User: The target is a bacterial DUF721 domain-containing protein, possibly just one domain of it, and the binder is a nanobody. Where do they meet?

Target sequence: MKRPYELGTVINKVLRDLHIEKKVYQSQALVVWNEAVGEKISKISKPERVVNGKLFVRVDSPGWRIELIHLKGSIIKRLNTRIGVDAITDIIFI

Starting nanobody: QVQLVETGGGLVQPGGSLRLSCTASGFTVGSRAMTWYRQAPGKQRELVAVITSRDGTTNYTDSVRGRFTISRDNTKNMVYLQMNSLKPEDTAVYYCNVFLRSSWGQGTQVTVSS

This is the structural model for those sequences.
């Protein structure tokens, strides 16, 4: 018996490829942020990273941070529409 | 805008075959992992098959392995599900989708009955 690990290897490859693809979609949030939020918000915010579907965004102003928290749901929708899949589940303003 | 249209369903006898087609627009099917799901009456939608974006590696749920084949045609921007040796328990609405997308088309009905 010559390759029992090949069956597990095929399953692991599919799971790895899907995991990579998920991370690529999540990372696209960093690319599309400016378009999704518009010029005004893009000037006072900086998307930094995505971790497990959560987009971390630095916001320079406490007043803007409060406003963006109320807009979170609509921003997530605009991000995912531009990405083409439901990649982002939450935004954390820091 | 991503759109996916499923066709090819129908009524077939046990042991028969059907080929489902998924016509995609708004993206290139070869650039994304593509899935087939099915939903039988009163049951949750379940994954049936996946084809990965990079080298097109496939996987299947155990109940269809060896009977169903997922494939794609990048020139026509289509995804297929070849269904052989059909059983009554394969009766369901079949849906094509992009991996991680939660919006669904109308699907195509497959009914396996004697």
């Amino acid at each position: 018996m010559k390759r029992p690990y090949e069956l597990g290897t095929v399953i692991n490859k599919v799971l790895r490829d899907l995991h990579i693809e998920k991370k690529v979609y999540q990372s696209q949030a960093l690319v599309v942020w400016n378009e999704a939020v518009g010029e005004k918000i893009s000037k006072i915010s900086k998307p930094e990273r995505v971790v497990n579907g959560k987009l971390f965004v630095r916001v320079d102003s406490p007043g803007w941070r409060i406003e963006l928290i109320h807009l979170k749901g609509s921003i997530i929708k605009r991000l995912n529409t531009r990405i083409g899949v439901d990649a982002i589940t939450d935004i954390i303003f820091i | 805008q991503v759109q996916l249209v499923e066709t090819g369903g129908g009524l077939v006898q046990p042991g028969g075959s059907l080929r489902l087609s998924c016509t995609a627009s708004g993206f290139t099917v070869g650039s994304r992992a593509m899935t087939w799901y099915r939903q039988a009456p009163g049951k949750q939608r379940e994954l049936v098959a996946v084809i990965t974006s990079r080298d097109g590696t496939t996987n299947y749920t155990d109940s269809v392995r060896g009977r169903f084949t997922i494939s794609r045609d990048n020139t026509k921007n289509m995804v297929y599900l070849q269904m052989n040796s059909l059983k009554p328990e394969d009766t369901a609405v079949y849906y094509c989708n992009v991996f991680l997308r939660s919006s669904w088309g109308q699907g195509t009905q497959v009914t396996v009955s004697s």

Model: The site is largely helical. The target's hydrophobic Val14 and Leu18 lie among charged Lys13, Asp17, Glu21 and Lys22, with Tyr25 further along, and a loop adds Val85 and Asp86. The nanobody's CDR1 meets Glu21 and Tyr25, CDR2 covers the stretch from Lys13 to Glu21, and CDR3 spans Leu18, Lys22 and the loop.

All structures and outcomes here come from computation, not measurement. Numbering is sequential along each chain, with no antibody scheme applied.

User: What does V98D do to the nanobody?

Model: It underperforms the starting design in silico. Val98, in CDR3, only grazes the target's Val85, and with aspartate there the model finds no reliable placement for the binder. A charge may be costly in this hydrophobic spot. Val98 stays.

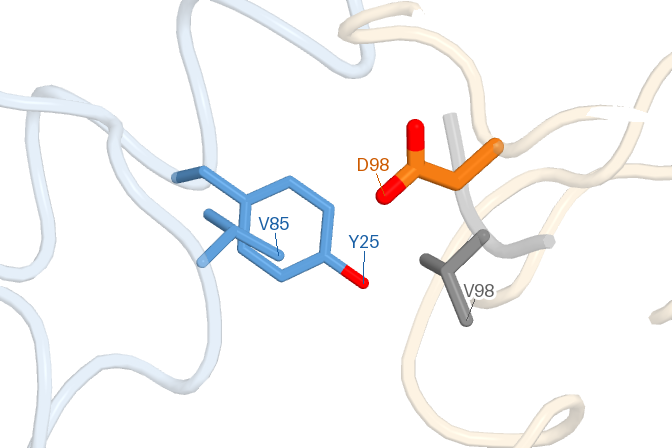
V98D is shown near the target's Tyr25 and Val85, with the old side chain gray, the new one orange and target residues blue. Throughout, dashed lines are the polar contacts of just the one model drawn; some don't hold up in repeat predictions, and the text doesn't count them.

User: And S102Y?

Model: This variant is more likely to bind, by the model. Ser102 in CDR3 hydrogen-bonds to the target's Asp86 through both backbone and side chain. Tyrosine keeps the backbone bond and lays its ring against Asp86, so broader packing seems worth more than serine's small polar contact. This becomes the best design so far.

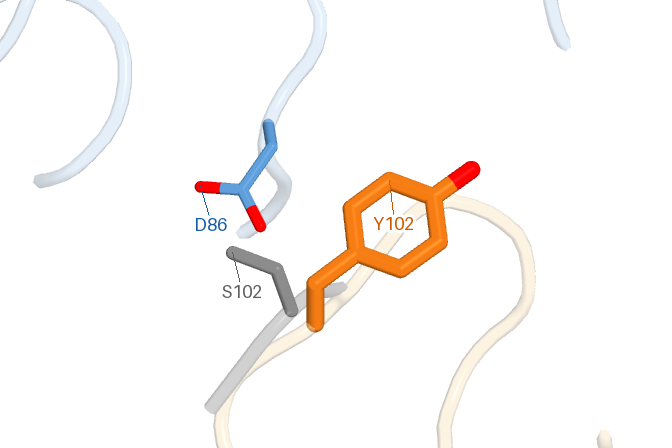
S102Y is shown beside the target's Asp86.

User: What happens with F99P?

Model: It falls far below the best design so far in silico. Phe99 in CDR3 rests on the target's Leu18, whereas the proline variant has no dependable binding arrangement. Proline removes the aromatic surface and constrains the backbone, and either could explain the loss. Phe99 is retained.

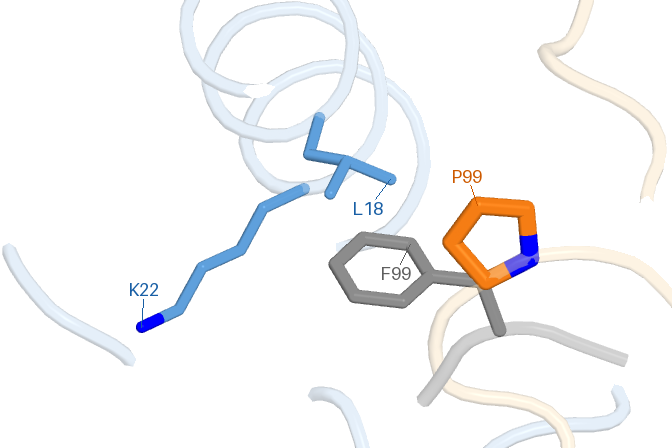
F99P is shown with the target's Leu18 and Lys22.

User: How about L100P?

Model: By the model, binding becomes far less likely. Leu100 in CDR3 lies against the target's Lys22 and Val85 and forms a backbone-to-backbone hydrogen bond with Asp86. The variant cannot be placed with confidence. Proline has no amide hydrogen and restricts the chain's shape, which plausibly disrupts that pairing, so it is discarded.

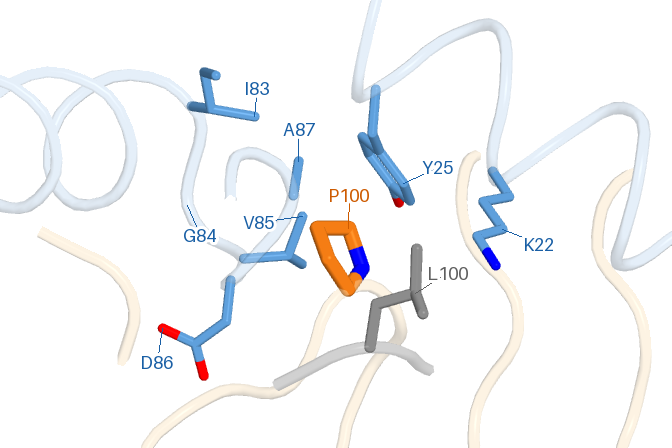
L100P is laid onto the earlier design's pose, near the target's Lys22, Tyr25, Val85 and Asp86.

User: What does R101I bring?

Model: It underperforms in silico. Arg101 in CDR3 just brushes the target's Asp86. Isoleucine makes faint contact with Gly84, Val85 and Asp86, but the binder's neighboring Tyr102 loses its backbone bond to Asp86. The branched side chain may shift the loop, and arginine stays.

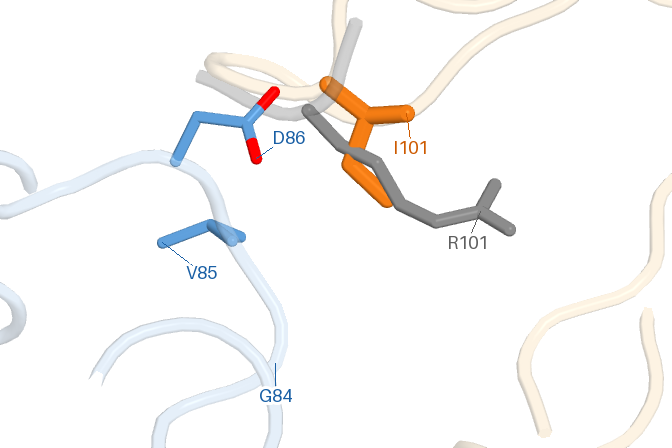
R101I is shown beside the target's Gly84, Val85 and Asp86.

User: What about S53N+T57S in CDR2?

Model: The pair is less likely to bind, by the model. Ser53 hydrogen-bonds to the target's Glu21 and Thr57 leans on Val14, but the variant yields no trustworthy complex. Asparagine could crowd Glu21, or Val14 could miss threonine's methyl group. The effects cannot be separated, and neither substitution is kept.

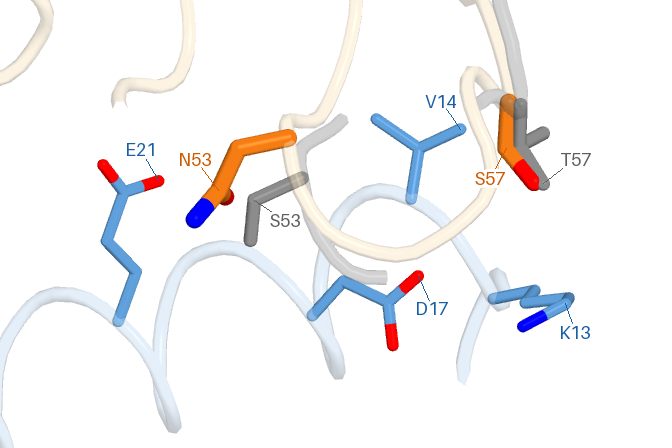
S53N+T57S is shown with the target's Lys13, Val14, Asp17 and Glu21.

User: How does F99Y+L100M fare?

Model: It outperforms the best design so far in silico and takes its place. Tyr99 covers the target's Leu18 as phenylalanine does. Met100 preserves leucine's contacts with Lys22, Val85 and Asp86 and also reaches Tyr25. Meanwhile, the binder's Arg32 in CDR1 trades its hydrogen bond with Tyr25 for one with the backbone of the target's Ile83. Flexible methionine may fit better between helix and loop, but the credit belongs to the pair.

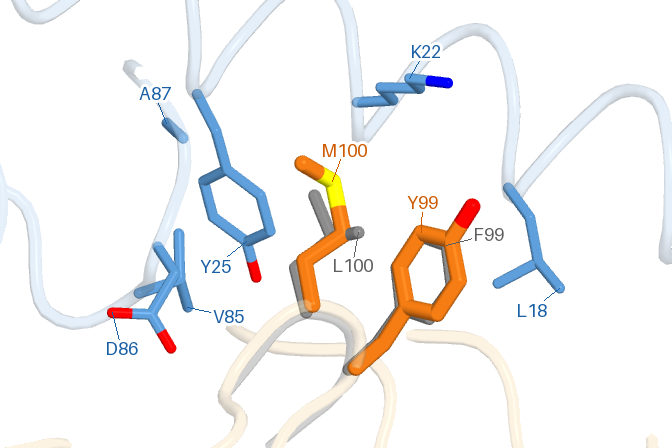
F99Y+L100M is shown with the target's Leu18, Lys22, Tyr25, Val85 and Asp86.

User: And T58S+R101N?

Model: This combination is far less likely to bind, by the model. Thr58 in CDR2 only skims the target's Val10 and Val14, while Arg101 now rests against Val85. With both replaced, no convincing arrangement emerges. Shorter asparagine may give up that packing, although the serine could also contribute. Both are dropped.

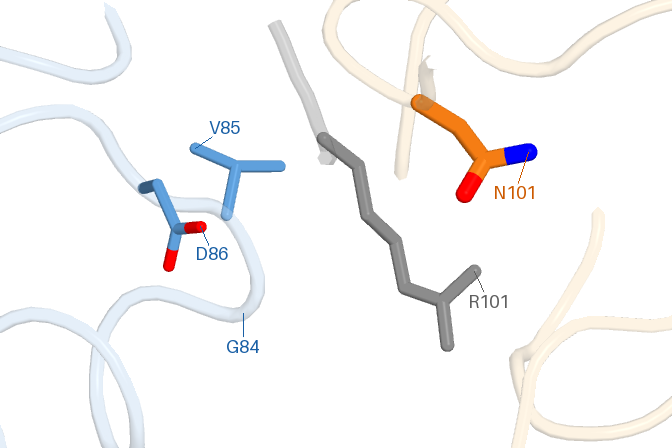
R101N is shown near the target's Gly84, Val85 and Asp86.

User: What comes of T58F+Y102H?

Model: In silico, it underperforms the best design so far. Despite its size, Phe58 touches the target's Val10 and Val14 as lightly as threonine does. His102 retains the backbone bond and packing with Asp86 and adds a hydrogen bond to it, while the binder's Thr52 gains contact with Leu18. These contacts do not explain the decline. Thr58 and Tyr102 remain.

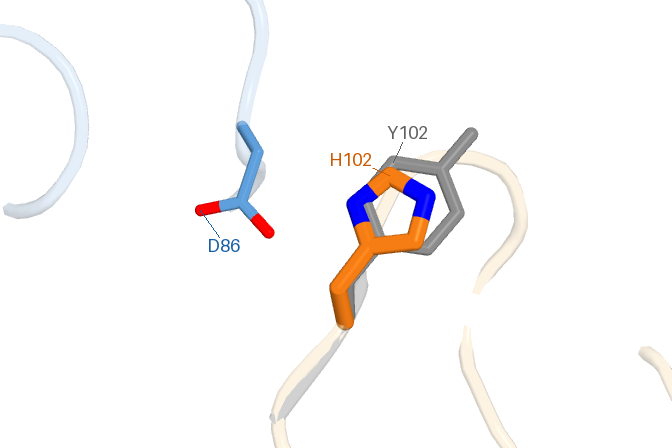
Y102H is shown beside the target's Asp86.

User: What is the effect of A33M+R54H?

Model: The variant underperforms by a wide margin in silico. Met33 in CDR1 keeps alanine's backbone hydrogen bond to the target's Glu21 and adds packing with Asp17 and Leu18. In CDR2, Arg54 lies against Asp17, but histidine makes no lasting contact. Losing a positive side chain beside that acid may hurt, as may extra bulk at position 33. Neither is adopted.

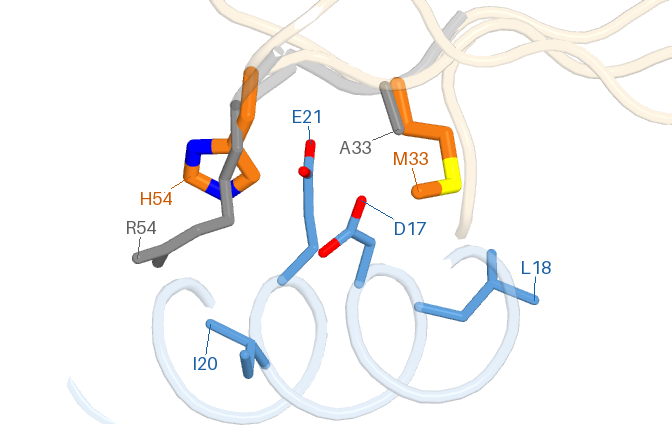
A33M+R54H is shown with the target's Asp17, Leu18, Ile20 and Glu21.

User: And R32K+S53A?

Model: It performs about the same in silico. Lys32, also long and positive, reproduces arginine's packing on the target's Tyr25 and its bond to the Ile83 backbone. Ala53 lacks serine's hydroxyl, yet it sits against Glu21 and hydrogen-bonds to it through the backbone. Both roles appear to be covered, and the best design so far is unchanged.

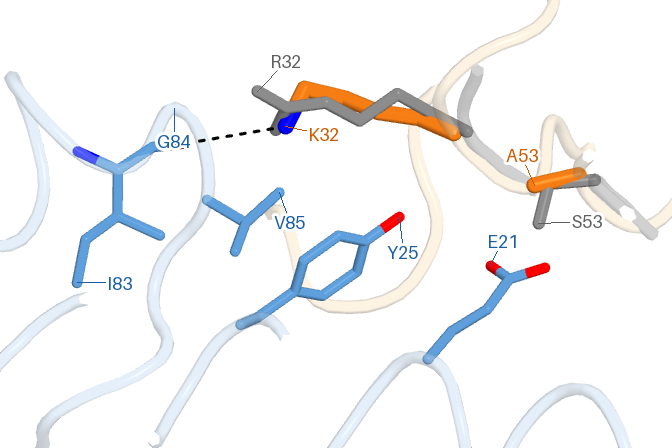
R32K+S53A is shown with the target's Glu21, Tyr25 and Ile83.

User: What does N59L do?

Model: The model rates it more likely to bind. Asn59 in CDR2 touches the target's Val14, and leucine contacts both Val14 and Ile11. Replacing a polar amide with a similarly sized hydrocarbon probably suits this greasy face of the helix. Leu59 joins the best design so far.

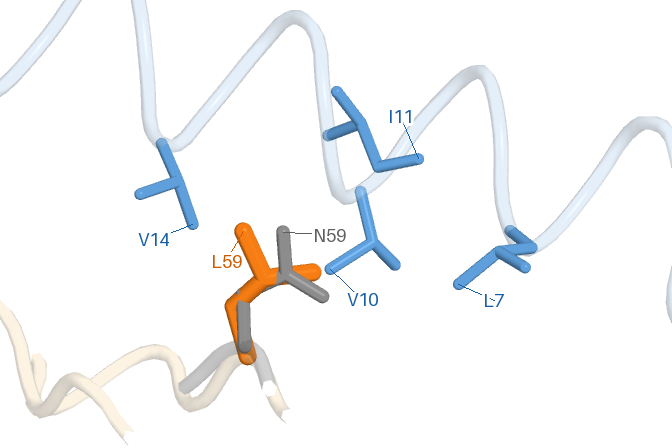
N59L is shown with the target's Leu7, Val10, Ile11 and Val14.

User: How does T52L+Y99F compare?

Model: It underperforms in silico. Thr52 in CDR2 contacts the target's Val14, and leucine extends to Asp17 and Leu18 as well. Phe99 keeps Leu18 and adds Lys22. However, the binder's Thr57 loses its hold on Val14. The larger leucine may displace its neighbor, or tyrosine's hydroxyl may matter, and this variant cannot distinguish the two. Thr52 and Tyr99 stay.

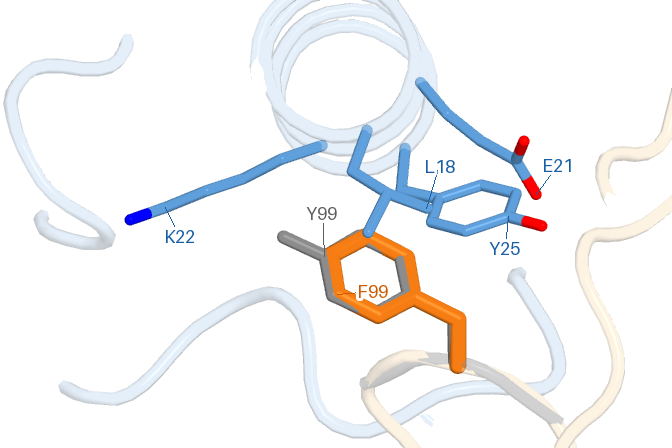
Y99F is shown with the target's Leu18, Glu21, Lys22 and Tyr25.

User: What about A33N?

Model: Binding is much less likely, by the model. The backbone of Ala33 hydrogen-bonds to the target's Glu21, and with asparagine the binder's position becomes uncertain. Together with the methionine-containing variant, this suggests little room for a larger side chain, though only asparagine appears alone. Alanine is kept.

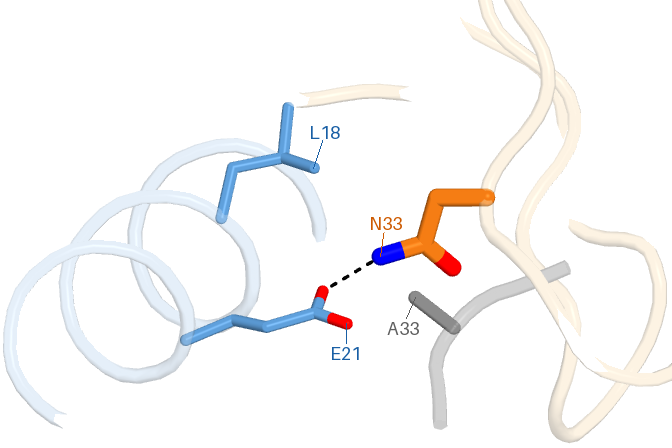
A33N is shown near the target's Leu18 and Glu21.

User: And Y99R?

Model: It underperforms heavily in silico. Tyr99 covers the target's Leu18, while the arginine variant settles into no clear complex. A charged group is probably a poor partner for leucine, and the target's nearby Lys22 could repel it. Tyrosine remains.

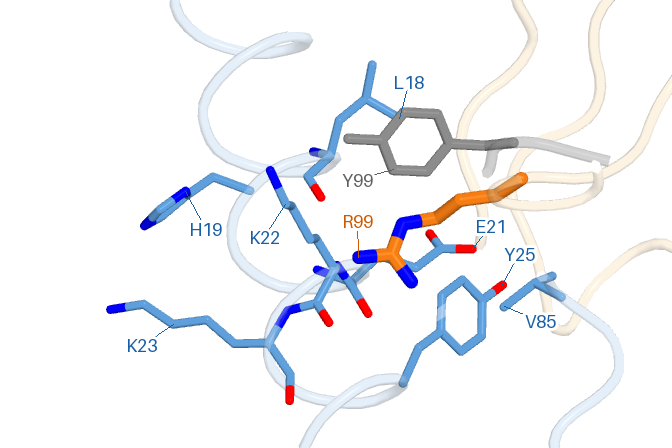
Y99R is laid onto the earlier design's pose, near the target's Leu18, Glu21, Lys22 and Tyr25.

User: What does Y99K do?

Model: This variant is also far less likely to bind, by the model, and is set aside. Lysine replaces the ring lying on the target's Leu18, and again no reliable placement results. Proline, arginine and lysine all fare badly here, whereas phenylalanine and tyrosine both cover Leu18, pointing to a preference for an uncharged aromatic side chain.

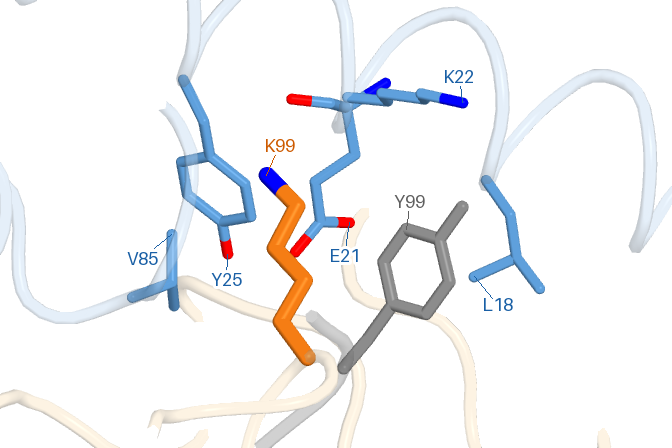
Y99K is laid onto the earlier design's pose, near the target's Leu18, Glu21, Lys22 and Tyr25.

User: How does R101S turn out?

Model: It underperforms the best design so far in silico. Arg101 here lightly touches the target's Gly84, Val85 and Asp86. Serine brushes only the latter two, while the binder's Tyr99 gains contact with Lys22. Such small shifts explain little. Since isoleucine also does worse, arginine's positive charge near Asp86 may help even without a salt bridge. Arg101 stays.

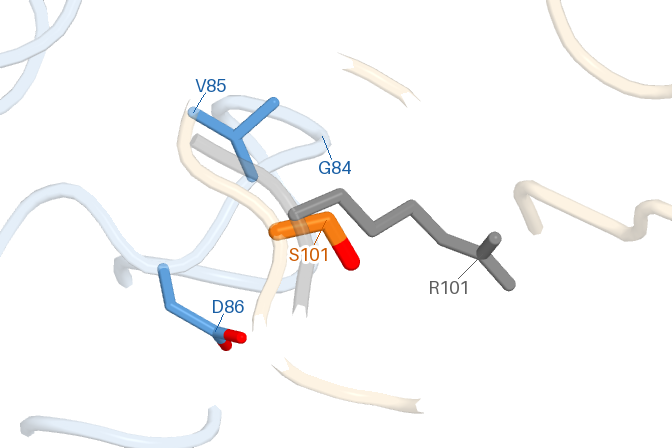
R101S is shown beside the target's Gly84, Val85 and Asp86.

User: And M100F+R101N?

Model: The model makes this pair far less likely to bind. Met100 now nestles against the target's Lys22, Val85 and Ala87 and pairs with the Asp86 backbone, while Arg101 skims the loop. The variant cannot be positioned reliably. A rigid ring may fit poorly, but R101N also occurs in another variant that fares very badly, so phenylalanine cannot be singled out. Neither is carried forward.

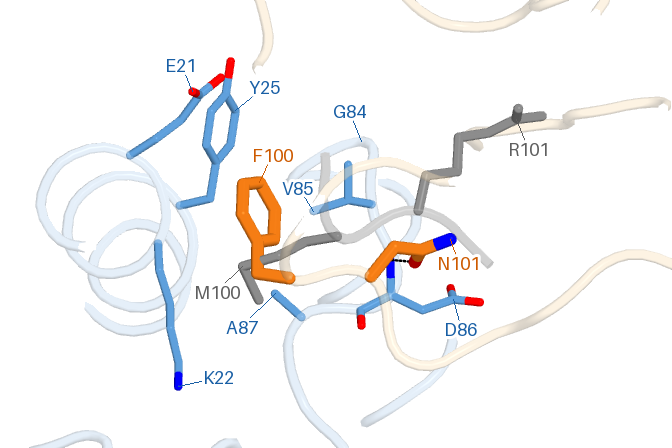
M100F+R101N is shown with the target's Lys22, Tyr25, Val85, Asp86 and Ala87.

User: Which design is best overall?

Model: The one carrying N59L+F99Y+L100M+S102Y. It far outperforms the starting nanobody in silico, although its predicted interface is only moderately confident.

Final nanobody: QVQLVETGGGLVQPGGSLRLSCTASGFTVGSRAMTWYRQAPGKQRELVAVITSRDGTTLYTDSVRGRFTISRDNTKNMVYLQMNSLKPEDTAVYYCNVYMRYSWGQGTQVTVSS

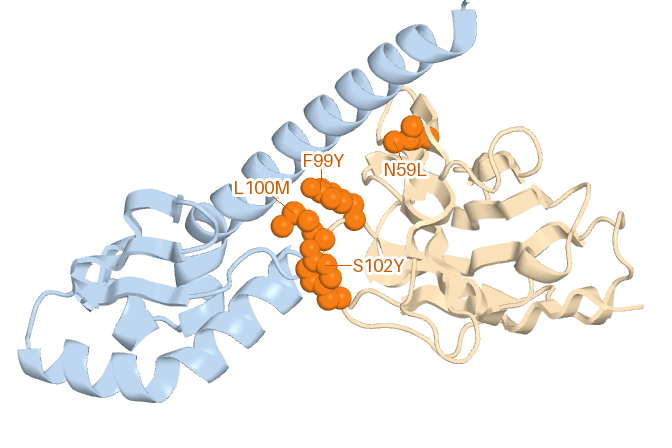
The whole final complex is shown with the target pale blue, the binder pale orange and side chains that differ from the start as orange spheres.

User: What does this target want from a binder?

Model: The predictions favor hydrophobic cover along the helix, combined with backbone hydrogen bonds to the loop. On the helix, the binder's Leu59 meets Ile11 and Val14, flanked by compact threonines at 52 and 57, and an aromatic residue at 99 covers Leu18. At the loop, Val98 touches Val85, a flexible hydrophobic residue such as Met100 fits among Lys22, Val85 and Ala87, and Tyr102 lies against Asp86. The backbones at 100 and 102 both bond to Asp86.

Around that core, the model favors arginine at 101 and small residues at 33 and 53, facing the target's Glu21. A long positive side chain at 32 reaches Tyr25 and the Ile83 backbone. The binder's Asp55 forms a salt bridge with the target's Lys13, though it also sits near the like-charged Asp17. In the framework, Val2 and Arg65 touch the target's Gly84 and Leu7, but no variant probes their importance.

The predictions argue against proline at 99 or 100, aspartate at 98, positive charge at 99, enlarging Ala33 and replacing Arg101. Extra contacts alone do not make a better design: several variants gain them and still underperform in silico, often while a contact elsewhere is lost.